Client: Which surface does this minibinder cover on its target, the putative mRNA interferase YoeB from Leptotrichia trevisanii?

Target: MNINWNNKAWKEYVEWQSKDKKIVKKINEIIKDIQRNGNEGLNKSETLRHGLSGYWSRRITDRHRFIYKLTENEIVIIACANHYK

Starting binder: DQNEAFLSVEELARIFRRQVRYLSPEEREIAERVFNKILSNAESEDEAQEKLLNLVLGLEDFLDAREQ

Predicted complex (target, then binder):
Amino acid sequence: MNINWNNKAWKEYVEWQSKDKKIVKKINEIIKDIQRNGNEGLNKSETLRHGLSGYWSRRITDRHRFIYKLTENEIVIIACANHYK
Amino acid sequence: DQNEAFLSVEELARIFRRQVRYLSPEEREIAERVFNKILSNAESEDEAQEKLLNLVLGLEDFLDAREQ
């Protein structure tokens, strides 16, 4: 299963490398769990409901979310930074 | 359906129009003003796409928090 980064999400992920490596570690764990279990891993992924059907959210921290779409062949990551409170 | 342009400006506009139906009239007016400002001020389609995506994800978070 391929991992495909939207440009915004990739920028955010790279920025985390210098800002907070614990966040990077958590993002890596989330990606591995999705690769193994899809959206059904421990019921931690929630669907987006307001016009973004087909996209999923997984909690990184209280204030940060990992937003993605899962297709047959790939995880498409569209954001992994600040969650609007 | 391209990965680099996965959500186009056109698709984000359609998502935005669905999202504003969940907003109060006051909230909708503010959100539409932001939406229109993004489209009028953006210097490229890439900038518009990035800013609209931020708007749409922010609205999703706002609506989700309100429902909890």
């Amino acid at each position: 299963m391929n991992i495909n980064w939207n440009n915004k999400a990739w920028k955010e992920y790279v920025e985390w490398q210098s800002k907070d490596k614990k966040i990077v570690k958590k993002i890596n764990e989330i990606i591995k769990d999705i690769q193994r279990n899809g959206n059904e891993g421990l019921n931690k992924s929630e669907t987006l409901r307001h016009g973004l059907s087909g996209y999923w959210s997984r909690r990184i921290t209280d204030r940060h979310r990992f937003i993605y779409k899962l297709t047959e062949n790939e995880i498409v990551i569209i954001a992994c930074a600040n969650h609007y409170k | 359906d391209q990965n680099e342009a996965f959500l186009s400006v056109e698709e984000l506009a359609r998502i935005f129009r669905r999202q504003v139906r969940y907003l109060s009239p006051e909230e909708r007016e503010i959100a539409e003003r932001v939406f229109n400002k993004i489209l009028s001020n953006a210097e490229s389609e890439d900038e518009a796409q990035e800013k609209l995506l931020n708007l749409v994800l922010g609205l999703e978070d706002f609506l989700d928090a309100r429902e909890q």

Consultant: Binder helices 1 and 3 flank the target's loop from E46 to L52. Helix 3 also reaches target K8, K11 and H83, while the binder's N-terminal loop rests against target Y55, K69 and V76. All structures and effects here are computed predictions, with no binding measurements behind them.

Client: The first step makes Q2->N, A5->G and D46->E in the binder. What happens?

Consultant: Predicted affinity is about unchanged, so the starting design stays. Binder positions 2 and 5, in the N-terminal loop, have no lasting target contact before or after. On helix 3, the longer E46 gains a hydrogen bond to target N7 and a salt bridge to K11, without evident net benefit.

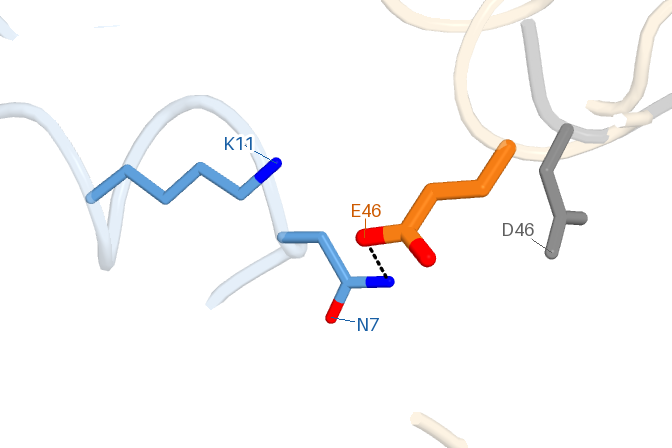
D46->E near target N7 and K11, with the old side chain gray, the new one orange and target residues blue. The close-ups each come from a single predicted structure, whose polar contacts are dashed; some don't hold up in repeat predictions, and the text doesn't count them.

Client: What about Q19->F, E50->Q and D61->S?

Consultant: These are expected to reduce affinity sharply, and no reliable bound arrangement emerges. Binder Q19, on helix 1, hydrogen-bonds to the backbone of target H50, which a phenylalanine side chain cannot do. On helix 3, neutralizing E50 removes the charge paired with target K11, and serine may be too short to replace D61 at target H83. Any of these could matter.

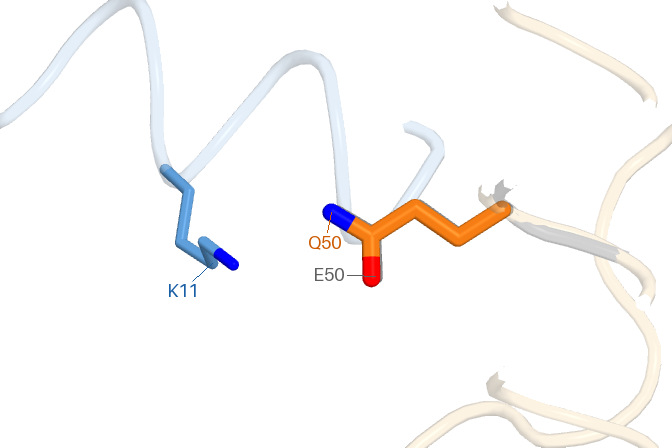
E50->Q beside target K11, with the variant laid onto the earlier pose.

Client: And F6->N, Q19->T and E67->L?

Consultant: This combination is expected to enhance affinity greatly and becomes the best design so far. The binder shifts position. Where its F6 lay against target Y55, K69 and V76, N6 now hydrogen-bonds to the side chain and backbone of target N7, and binder A5 settles against target N4 and N6. Binder T19 bonds to the backbone of target G51 instead of H50. On helix 3, L67 gives up a salt bridge to target R49 and a hydrogen bond to H50. A polar loop may suit this asparagine-rich patch, though no substitution is isolated.

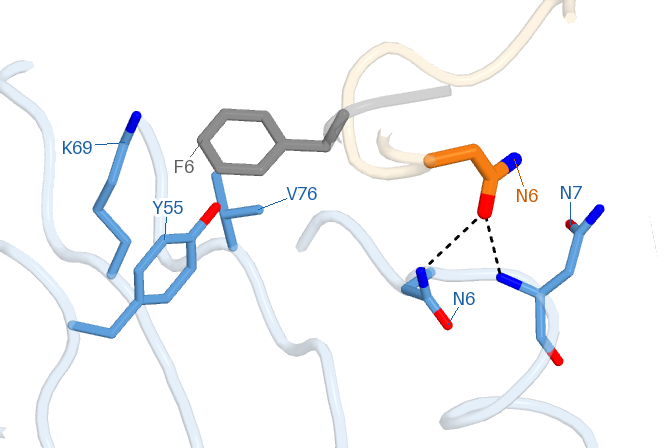
F6->N with target N6, N7, Y55, K69 and V76.

Client: From there, how do N6->Y, E60->N and D61->Q fare?

Consultant: A large reduction in affinity is expected, so they are dropped. Binder Y6 loses the bonds to target N7. Binder E60, on helix 3, hydrogen-bonds to the target backbone from R49 to L52 and to the H50 side chain; the shorter, neutral N60 keeps only the R49 bond and a contact with L52. Binder Q61 leans on target Y84, where D61 grazed H83. The lost hydrogen bonds are a plausible cause.

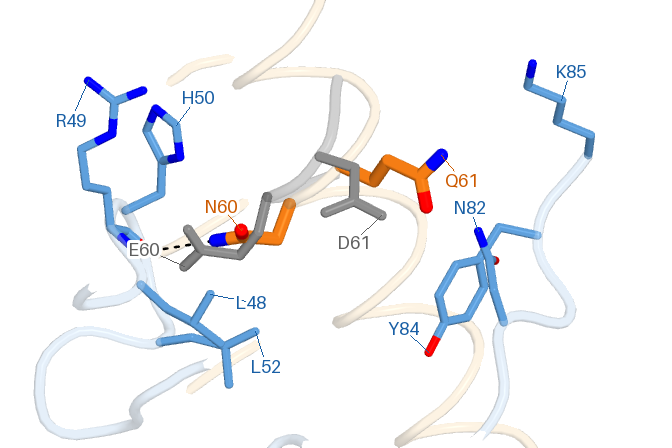
E60->N and D61->Q with target R49, H50, L52 and Y84.

Client: What does L67->E do alone?

Consultant: Restoring glutamate is expected to enhance affinity, making this the best design so far. Binder L67 only brushed target R49, and E67 has no persistent partner, so local contacts do not explain the gain. Elsewhere, binder A5 meets target W5, and binder D61 rests on target H83. This design differs from the start only by F6->N and Q19->T, so that pair suffices for a large predicted improvement.

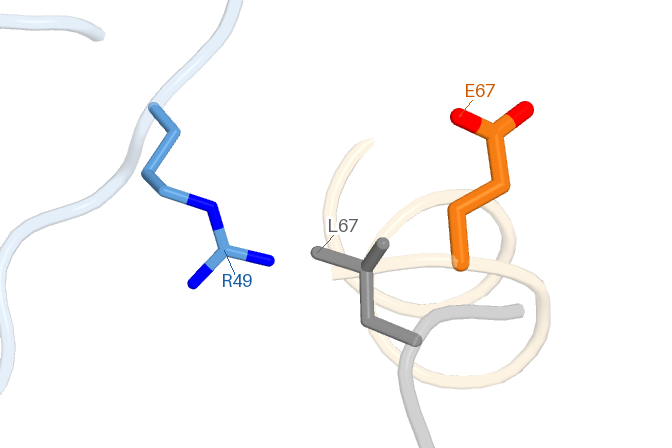
L67->E near target R49.

Client: And A5->G by itself?

Consultant: It is expected to reduce affinity, so alanine stays. Binder A5 nestles against target N4, W5 and N6, with a backbone hydrogen bond to the last. Glycine only skims them, and binder N3 loses its bond to target N4. Removing the methyl group probably costs packing and loosens the loop. That also fits the first step, when position 5 had no steady contact to lose.

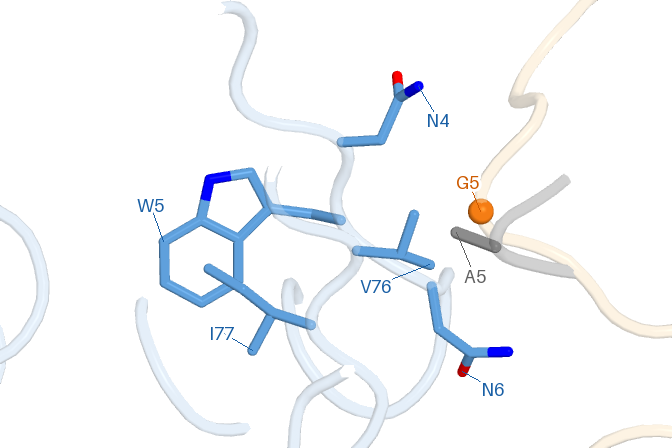
A5->G with target N4, W5, N6 and V76.

Client: What follows from N6->D, I15->M and D46->I?

Consultant: Affinity is expected to fall steeply, with no dependable placement of the binder, so none is kept. Aspartate lacks the side-chain hydrogen donor available to binder N6 at target N6 and N7. Methionine is more flexible than binder I15, which lies against target G51 and L52 from helix 1. Isoleucine cannot copy the polar links that binder D46 now makes to target N7 and K11. Their shares cannot be separated.

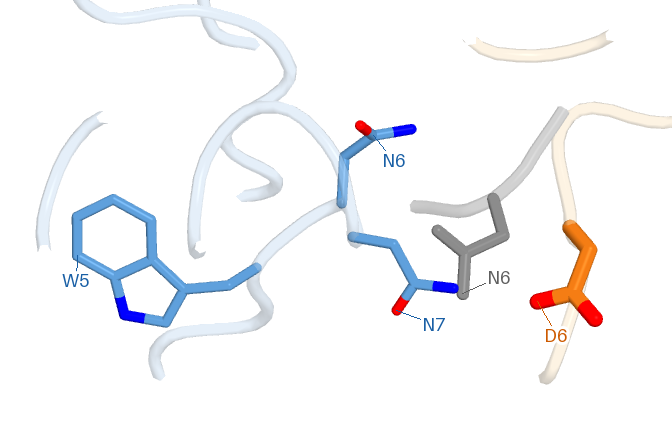
N6->D near target W5, N6 and N7, with the variant laid onto the earlier pose.

Client: How about just Q2->N?

Consultant: No real change in affinity is expected, and Q2 stays. Neither amide holds a contact with the target, so shortening this binder loop residue seems to matter little.

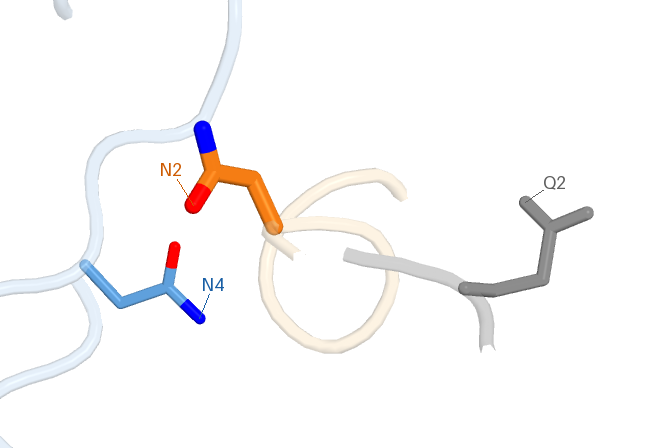
Q2->N near target N4, with the old binder laid onto the new pose.

Client: What of A5->V, L57->M and D61->I?

Consultant: Together they are expected to reduce affinity greatly and are discarded. Binder V5 adds a contact with target V76, but binder N3 and N6 lose bonds to target N4 and N7, respectively. On helix 3, M57 leaves target L52 and stretches beyond I67 toward R65, A79, A81 and N82. Binder I61 trades hydrogen bonds with target H83 and Y84 for contact with R65 and N82. The new packing apparently fails to repay what is lost.

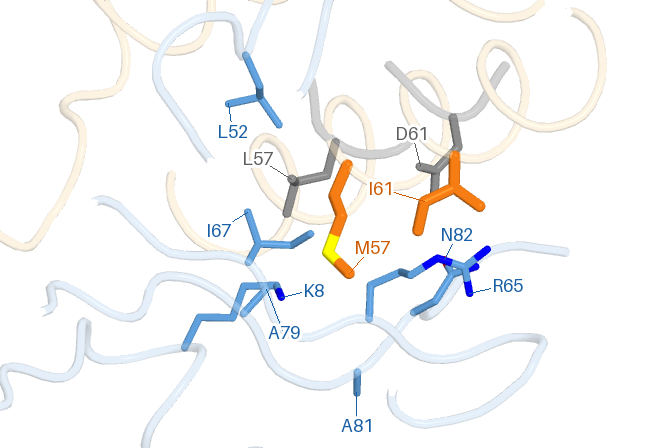
L57->M and D61->I with target L52, R65, I67 and N82.

Client: And N6->L, Y22->F and E60->Q?

Consultant: The prediction is a large drop in affinity, leaving the best design so far in place. Binder L6 lies against target N4, W5, N6 and V76 without asparagine's hydrogen bonds. On helix 1, F22 touches target H50 as tyrosine did. Binder Q60 retains only contact with target L52. Since glutamine matches glutamate in length, the lost bonds suggest that this loop's backbone NH groups prefer a charged acceptor.

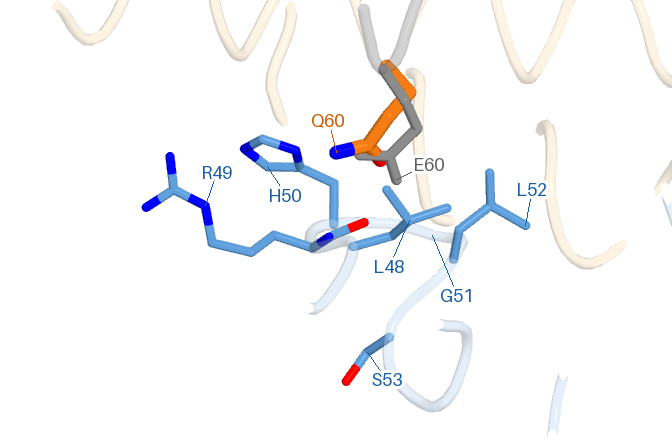
E60->Q with target R49, H50, G51 and L52.

Client: Suppose the substitutions are E4->F, L7->W and L57->A?

Consultant: They are expected to reduce affinity severely, yield no trustworthy complex and are set aside. Binder F4 removes a possible repulsion with target E74, while W7 adds bulk where leucine only grazed target N6 and Y55. Alanine probably cannot fill the space binder L57 occupies against target L52 and I67, although the loop changes could also be responsible.

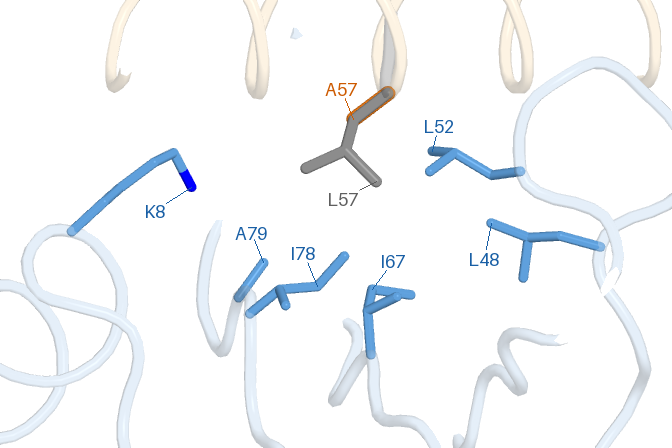
L57->A near target L52 and I67, with the variant laid onto the earlier pose.

Client: Where do A5->D, D46->E and E50->L lead?

Consultant: To much lower expected affinity, so they are not retained. Binder D5 hydrogen-bonds to target N4 but brings negative charge near E74. Binder E46 keeps the salt bridge to target K11 but loses the bond to N7, as does binder N6. Binder L50 still touches target K8 but cannot pair with K11. Poorer charge matching may contribute.

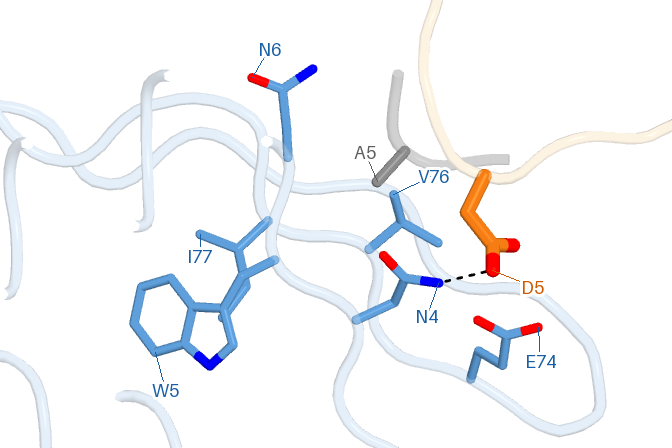
A5->D with target N4, W5, N6 and E74.

Client: What about N54->D, G58->Y and D64->K, all on helix 3?

Consultant: The set is expected to enhance affinity and is carried forward as the best design so far. Binder D54 turns a hydrogen bond with target K8 into a salt bridge and touches H83, though it sits near the like-charged E12. Binder Y58 just brushes target H83, where glycine had no steady contact. Binder K64 pairs with target E46, whereas D64 paired with R49. Binder D46 loses its links to target N7 and K11. The new charge pairs may help, as may replacing a helical glycine, but none is tested alone.

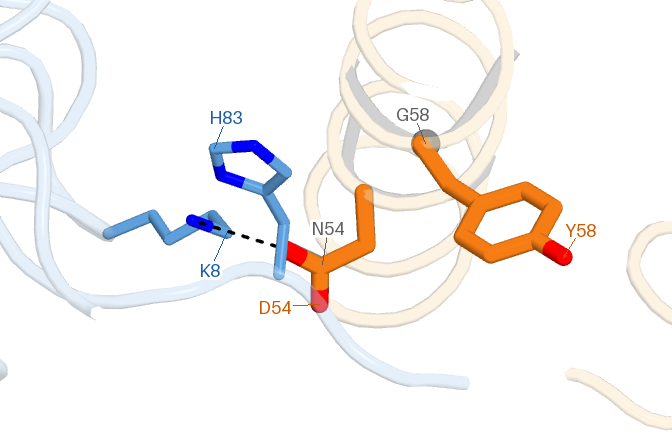
N54->D and G58->Y with target K8 and H83.

Client: On that design, what do A5->G, Y22->L and E60->N do?

Consultant: Expected affinity drops a long way, and the substitutions are left behind. Binder G5 loosens its hold on target N4 and N6, while L22 still meets target H50. Of glutamate's hydrogen bonds, binder N60 keeps only that to target R49, and binder T19 and V56 lose target G51 and L52, respectively. The grip on both patches seems to suffer.

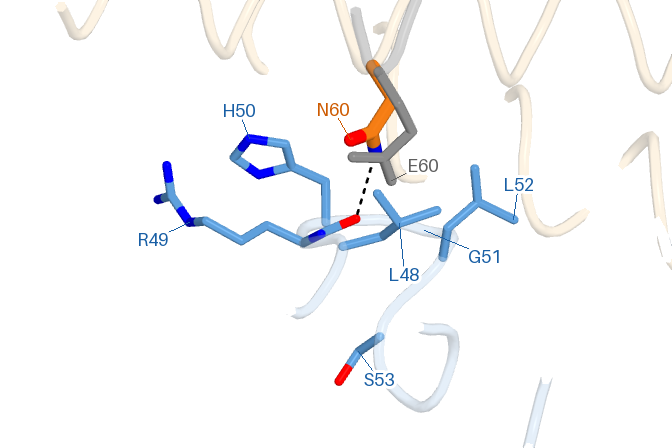
E60->N with target R49, H50, G51 and L52.

Client: And N3->I, Y58->T and E60->I?

Consultant: A major reduction in affinity is expected, with no credible bound position, so these are not adopted. Isoleucine side chains cannot hydrogen-bond as binder N3 does with target N4 and W5, or as binder E60 does with the target's H50 loop. Binder Y58 has only a marginal contact with target H83 to lose, though threonine is a poor helix former.

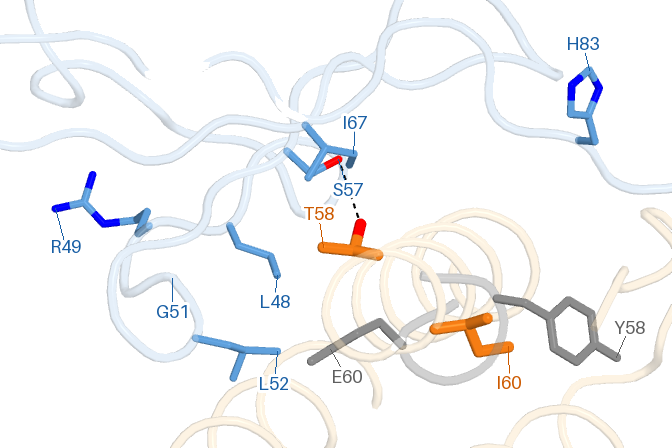
E60->I and Y58->T with target R49, G51, L52 and H83.

Client: How do D1->S, N6->M and E60->N compare?

Consultant: They are expected to reduce affinity substantially, so the best design so far stands. Binder position 1 has no lasting contact either way. Binder M6 merely skims target N6 and N7, where asparagine formed hydrogen bonds. Binder N60 again keeps the bond to target R49 but loses those to H50, G51 and L52, probably for lack of reach and charge.

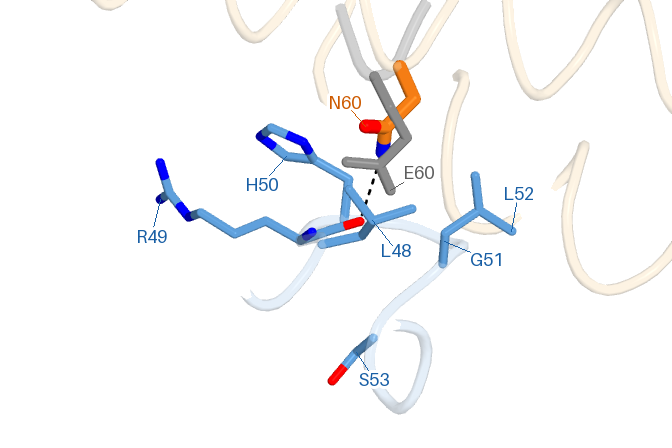
E60->N beside target R49, H50, G51 and L52.

Client: Which design comes out best overall?

Consultant: The one carrying F6->N, Q19->T, N54->D, G58->Y and D64->K. It has a confidently modelled interface and is expected to bind far more tightly than the start.

Its sequence: DQNEANLSVEELARIFRRTVRYLSPEEREIAERVFNKILSNAESEDEAQEKLLDLVLYLEDFLKAREQ

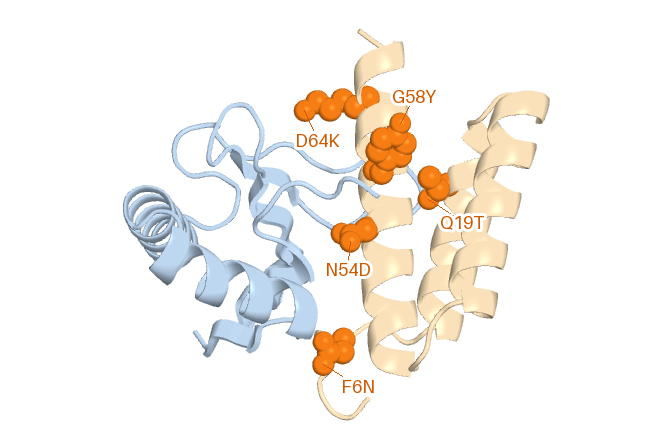
The whole final complex, with the target pale blue, the binder pale orange and side chains that differ from the start as orange spheres.

Client: So what does this target want from a binder?

Consultant: The predictions favor glutamate at binder position 60, bonding to the target's R49 to L52 loop, surrounded by the nonpolar surfaces of binder I15, Y22, V56, L57 and L63. Binder R18 and T19 add hydrogen bonds to target G51. Against target N4 to N7, they favor asparagines at binder positions 3 and 6 and alanine at 5. Along helix 3, they favor acids at 50 and 54 facing target K11 and K8, aspartate at 61 by target H83, and lysine at 64 opposite target E46.

They disfavor glycine at binder position 5 once that loop is engaged, and leucine in place of glutamate at 67, both shown by single substitutions. Replacing binder E60 or N6 also looks best avoided: every such variant has far lower predicted affinity, though always alongside other changes.